The starting design was a helical minibinder of 77 residues that lay with its second and third helices against a bacterial methylated-DNA--protein-cysteine methyltransferase, a DNA repair protein. All structures were computed, as was each verdict on whether a change strengthened, weakened or maintained binding, and nothing was measured.

Target sequence: MTQTCYLEMPSPIGKLTLTCSDDGITGVHMDTGHFNLPAQARRGHPLLDQARRQLEEYFAGRRKEFELPLAAQGTEFQRRVWARLCDIPFGETASYGQVAARVGKPKASRAVGLANGANPIGIIVPCHRVIGADGKLTGYGGGTHRKQWLLDHESKVTGKPAKA

Starting binder sequence: SRQEALRRVIRRLERLIRRMERKKRRGEGSSPEFLFGLKQARLMLRVLRAYRNNQRNEEQFRAYMRMGERFIRRASQ

At the beginning of helix 2, binder residues P32, E33 and F36 met a target helix at R84, R80 and A83, respectively. Binder Q40, L43, M44, R46 and V47 followed the target loop that runs from E67 to L70. On helix 3, binder A63, Y64 and M67 covered the target surface around H45, P46 and L47, while binder R66, R70 and R74 formed salt bridges with the acidic target pair D22 and D23.

Step 1 introduced Y64V/M67Y in helix 3. Binder Y64 had rested on target P46 and hydrogen-bonded to Q50, and binder M67 had lain against target D22, H45 and L47. Predicted binding was much weaker than for the starting design, which remained the running best. The variant could not be placed reliably on the target. Shrinking one side chain while putting a rigid ring at its neighbor may have spoiled the fit, but this step could not separate the two effects.

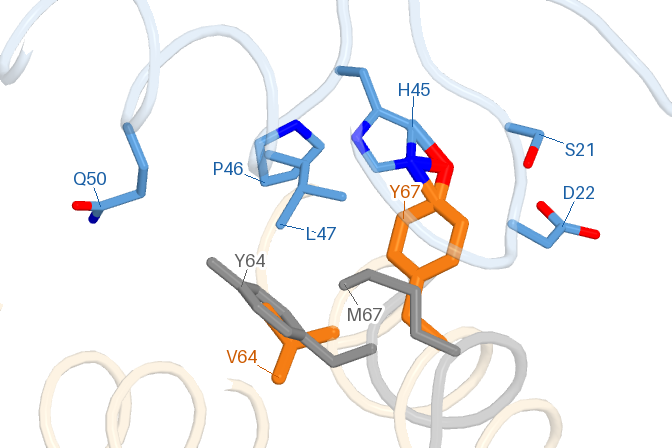
Y64V/M67Y is shown near target D22, H45, P46, L47 and Q50, with old side chains in gray, new ones in orange and target residues in blue. These views use one predicted model apiece and draw its polar contacts as dashes; the description keeps to bonds found in a majority of the models.

Step 2 made Q40W in helix 2, where the glutamine had hydrogen-bonded to the backbone of target L70. The variant was far inferior by the score, and its position on the target was uncertain. A bulky indole probably could not reproduce the bond that a slender, flexible amide had made to the loop.

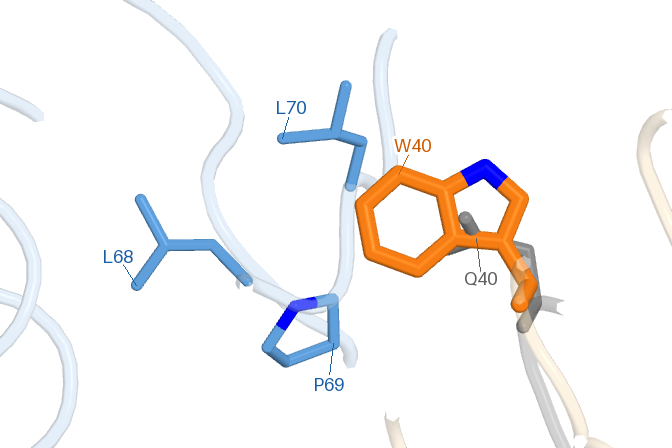
Q40W is shown beside target L68, P69 and L70.

In step 3, R46P replaced the helix 2 arginine that had formed a salt bridge with target E67. Predicted binding was much weaker, and no dependable complex emerged. Proline carries no charge and lacks the backbone NH needed within a helix, so the substitution may have both removed the ion pair and distorted helix 2.

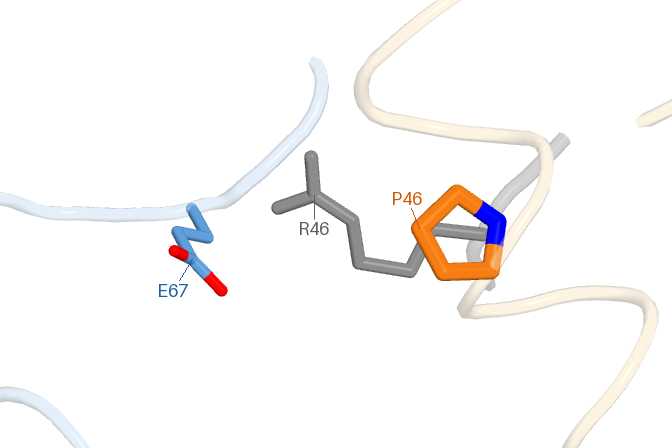
R46P is shown near target E67, with the variant laid onto the earlier design's pose.

Step 4 tested E33L/A63E. Binder E33 had leaned on target R80 and paired with its charge, while binder A63 had touched target P46. The variant was inferior by the score, with a placement too uncertain to assign new contacts. Either the loss of the salt bridge or the crowding of a glutamate into an alanine's space could have been responsible.

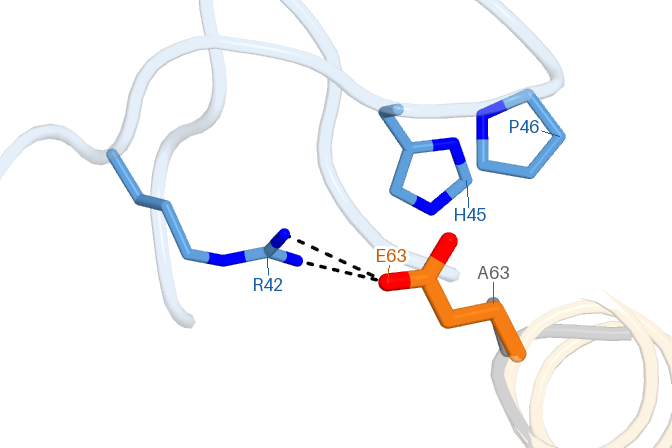
A63E is shown with target R42, H45 and P46.

Step 5 made R66Y in helix 3, at an arginine that had lain against target D22 and formed a salt bridge with it. Predicted binding was far weaker. No trustworthy arrangement was obtained, but a neutral aromatic ring would be expected to complement this acidic loop less well than a positively charged side chain.

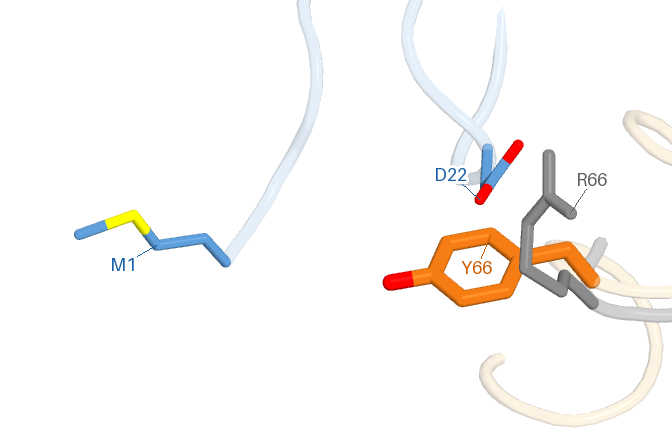
R66Y is shown near target M1 and D22, superimposed on the earlier design's pose.

Step 6 introduced L43K/M44Y in the middle of helix 2, where the leucine had contacted target E67 and the methionine target P69. The pair was greatly inferior by the score and gave no well-defined complex. Although a lysine might in principle pair with target E67, its length or the bulk of the tyrosine may have kept the helix from settling on the loop. Neither substitution was tested alone.

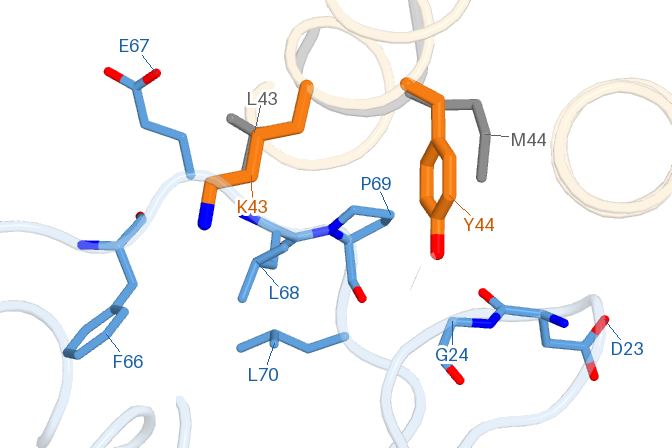
L43K/M44Y is shown along target F66 to L70, overlaid on the earlier design's pose.

In step 7, Y64H changed the binder tyrosine that had covered target P46 and hydrogen-bonded to target Q50. Predicted binding was much weaker, and the histidine's contacts could not be established. The more polar imidazole may have been a poor partner for the nonpolar proline ring.

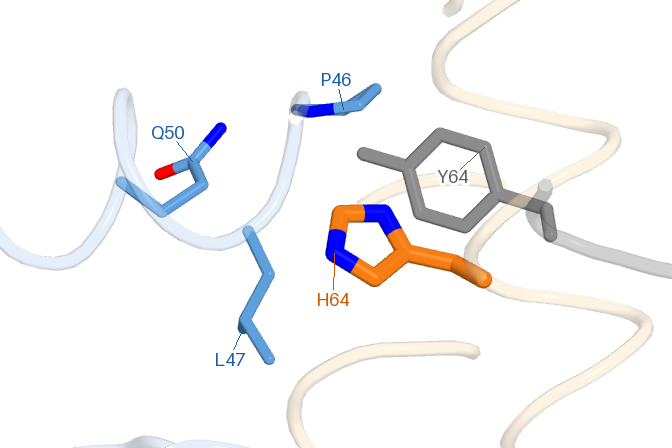
Y64H is shown with target P46, L47 and Q50.

Step 8 tested M67D, at the methionine that had nestled among target D22, H45 and L47. The variant was far inferior by the score and had no reliable placement. Aspartate offered less nonpolar surface and would have brought a negative charge close to target D22 and D23, both plausible reasons for the decline.

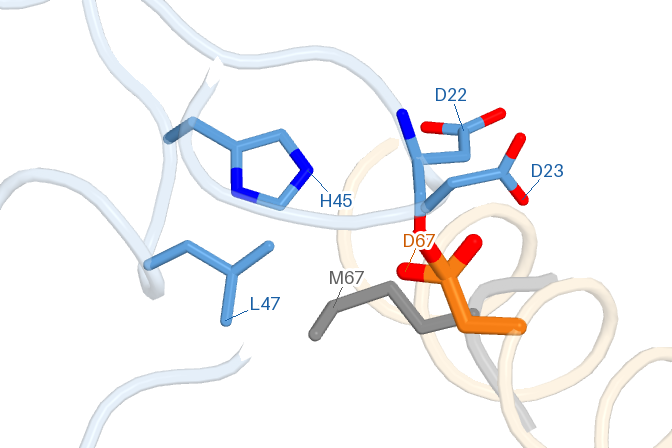
M67D is shown among target D22, D23, H45 and L47.

Step 9 made Q40A, exchanging the amide that had bonded to the backbone of target L70 for a methyl group. Predicted binding was much weaker, and the bound geometry was unresolved. Since both a small and a large replacement had fared badly, the glutamine's hydrogen bond seemed to matter beyond any question of size.

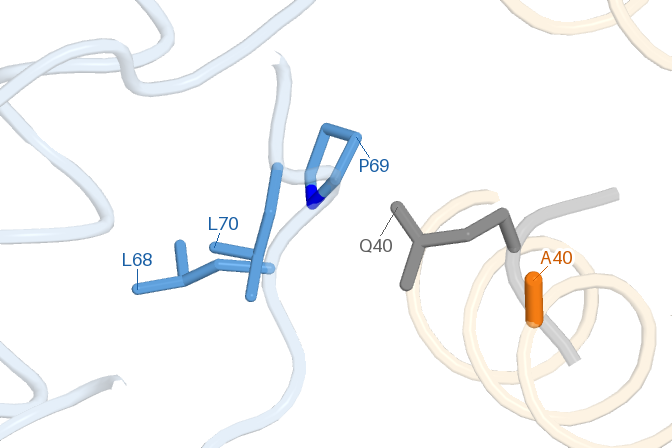
Q40A is shown next to target L68, P69 and L70.

In step 10, A63S added a hydroxyl to the helix 3 alanine that had touched target P46. Predicted binding was essentially unchanged, and the substitution was not carried forward. The serine hydrogen-bonded to target D22 and H45. Elsewhere, binder E33 gained a salt bridge with target R84, binder F36 reached target C86, and binder Q40 met target P69. However, E33 no longer rested against target R80, and binder M67 drew away from target H45 and L47. The gains and losses may have offset each other, which would explain why added hydrogen bonds brought no net benefit.

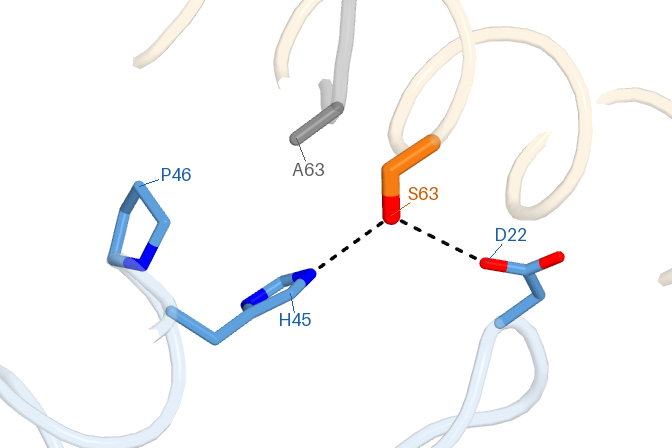
A63S is shown with target D22, H45 and P46.

Step 11 introduced V47G in helix 2, where the valine had sat against target P69. The variant was inferior by the score and could not be positioned with confidence. Glycine has no side chain to cover the proline and also tends to destabilize helices, and either property could have contributed.

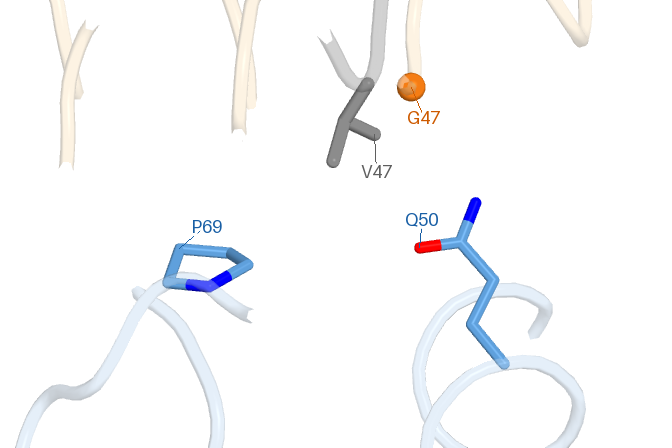
V47G is shown near target Q50 and P69.

Step 12 tested Q40K/R70F. Binder Q40 had bonded to the backbone of target L70, while binder R70 had hydrogen-bonded to target T2, touched D22 and formed a salt bridge with D23. Predicted binding was far weaker, with no credible model of the complex. Polar interactions were probably disrupted on both helices, although the share due to each substitution remained unknown.

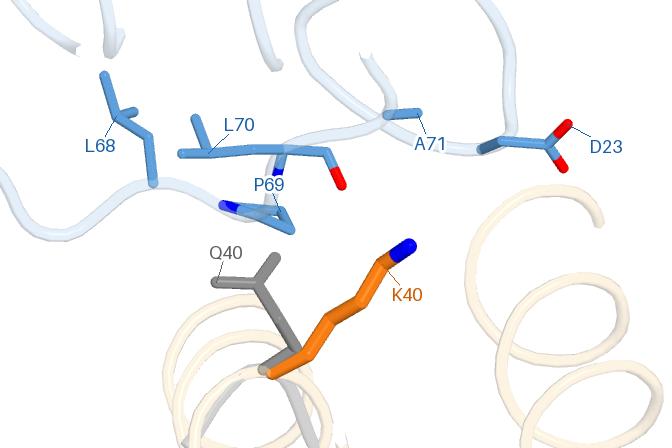
Q40K is shown near target L68, P69, L70 and A71, with the variant placed on the earlier design's pose.

Step 13 made L43V, at the helix 2 leucine that had contacted target E67. The variant was far superior by the score and replaced the starting design as the running best. The valine lay against target E67, L68 and P69. Binder Q40 gained a hydrogen bond to the backbone of target L68 and a contact with P69, whereas binder V47 lost touch with that proline. The shorter side chain thus reached more of the loop, which suggested that leucine had been holding the helix away from a closer fit.

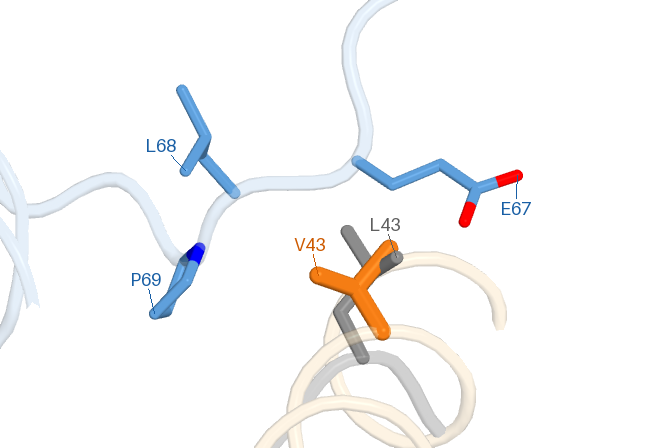
L43V is shown against target E67, L68 and P69.

In step 14, V43N replaced the valine that had spanned target E67, L68 and P69 with a polar residue of similar size. Predicted binding was stronger, and this variant became the running best. The asparagine preserved those contacts and hydrogen-bonded to the backbone of target L68, while binder Q40 gave up its own bond to that residue. Binder V47 now touched target L47, Q50 and P69. A compact amide probably suited the site because it could fit closely and also satisfy an exposed backbone group of the loop.

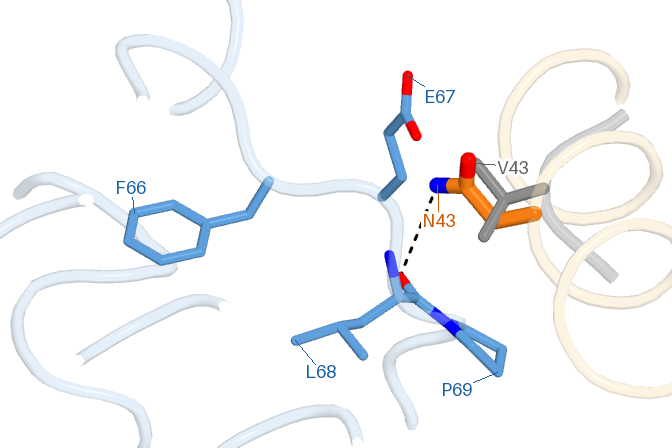
V43N is shown with target F66, E67, L68 and P69.

Step 15 introduced R52E/Y64V. Binder R52, in helix 2, had made no lasting contact with the target, and binder Y64 had rested on target P46 and hydrogen-bonded to Q50. The variant was superior by the score, and both substitutions joined N43 in the running best. Binder E52 likewise found no steady partner on the target. The valine stayed on target P46 without the bond to Q50, and binder Y51 now lay against that proline and hydrogen-bonded to its backbone.

Valine may have made room for Y51 while keeping a nonpolar contact that histidine had supplied poorly. The charge reversal at position 52 could also have helped, so neither substitution could be credited alone. Y64V had also been part of the unfavorable pair in step 1, which suggested that M67Y or the different surrounding sequence had mattered there.

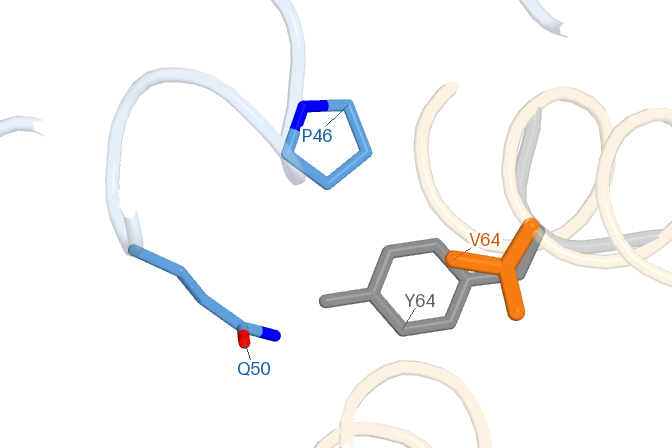
Y64V is shown beside target P46 and Q50.

Step 16 tested R46K, at the binder arginine that had lain along target E67 and formed a salt bridge with it. The variant was about level with the running best by the score, and arginine was retained. Lysine maintained both interactions, and binder Y51 gained a contact with target Q50. Together with the proline result, this suggested that the site called for a helix-compatible positive residue, with little preference between these two.

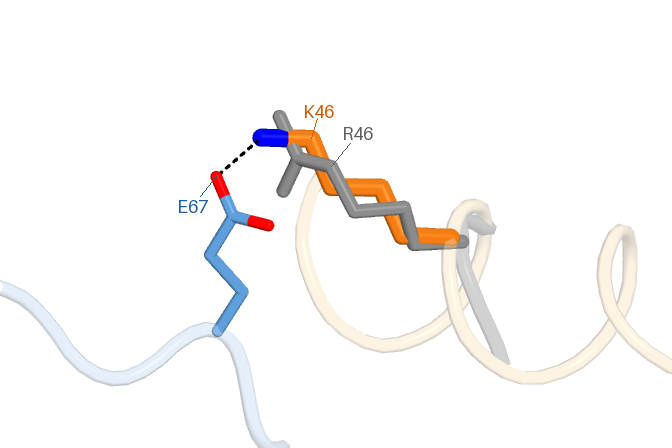
R46K is shown facing target E67.

Step 17 made Q40F, where the glutamine of the running best had touched target L70 and hydrogen-bonded to its backbone. Predicted binding was much weaker, and glutamine was kept. The phenylalanine sat against target P69 and L70 but could not supply the hydrogen bond. Farther away, the backbone of binder P32 lost its hydrogen bond to target R84, and binder R74 no longer pressed against target D23. Nonpolar contact apparently did not compensate for the amide, and the ring may have shifted the binder as a whole.

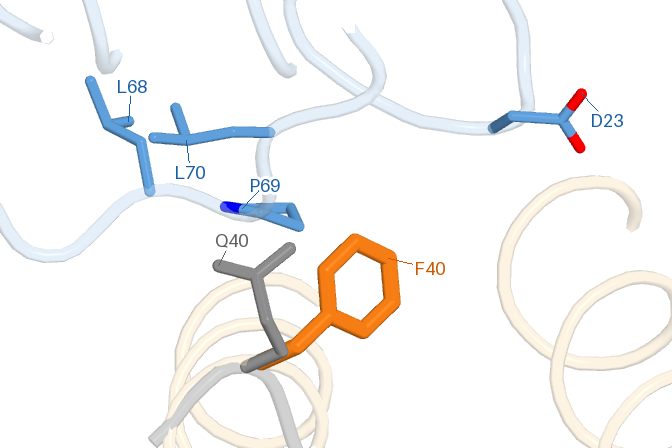
Q40F is shown with target L68, P69 and L70.

The best design overall was the one from step 15, which carried L43N/R52E/Y64V relative to the start. Its predicted binding was far stronger than that of the starting design, and its interface was modelled with confidence.

Final binder sequence: SRQEALRRVIRRLERLIRRMERKKRRGEGSSPEFLFGLKQARNMLRVLRAYENNQRNEEQFRAVMRMGERFIRRASQ

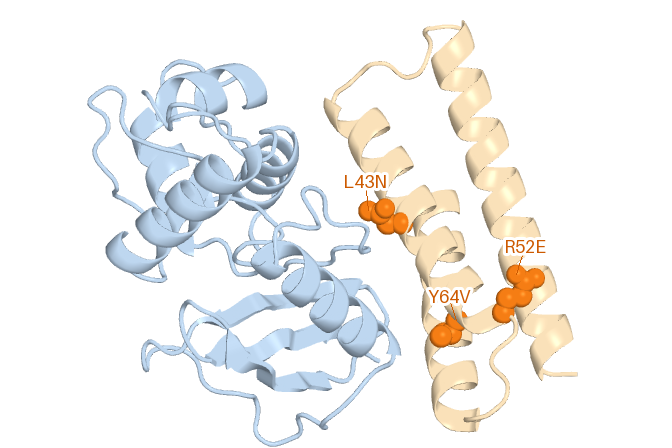
The whole final complex is shown with the target in pale blue, the binder in pale orange and the side chains that differ from the start as orange spheres.

Taken together, the predictions favored a binder whose helix 2 fitted closely against the target loop from E67 to L70 and engaged its backbone through amide side chains. Glutamine was preferred at binder position 40, bonding to target L70, over every replacement tried. Position 43 favored a compact residue, with valine far ahead of leucine and asparagine, which bonded to target L68, better still. Around these, the favored design kept nonpolar M44 and V47 on target P69 and a positive residue at position 46, where arginine and lysine served about equally opposite target E67. Binder P32 and F36 contacted the neighboring target helix, although neither was varied.

On helix 3, the predictions favored a small residue, alanine or serine, at position 63, a nonpolar contact with target P46 at position 64, and methionine at 67, with binder Y51 from helix 2 helping to cover the same patch. Binder arginines 66, 70 and 74 matched target D22 and D23, though only R66 was tested alone. The changes to avoid, by these predictions, were removing the amide at binder position 40, placing proline or glycine in the contact face of helix 2, putting histidine at 64, and presenting the target's acidic loop with an added negative charge or an aromatic ring in place of arginine.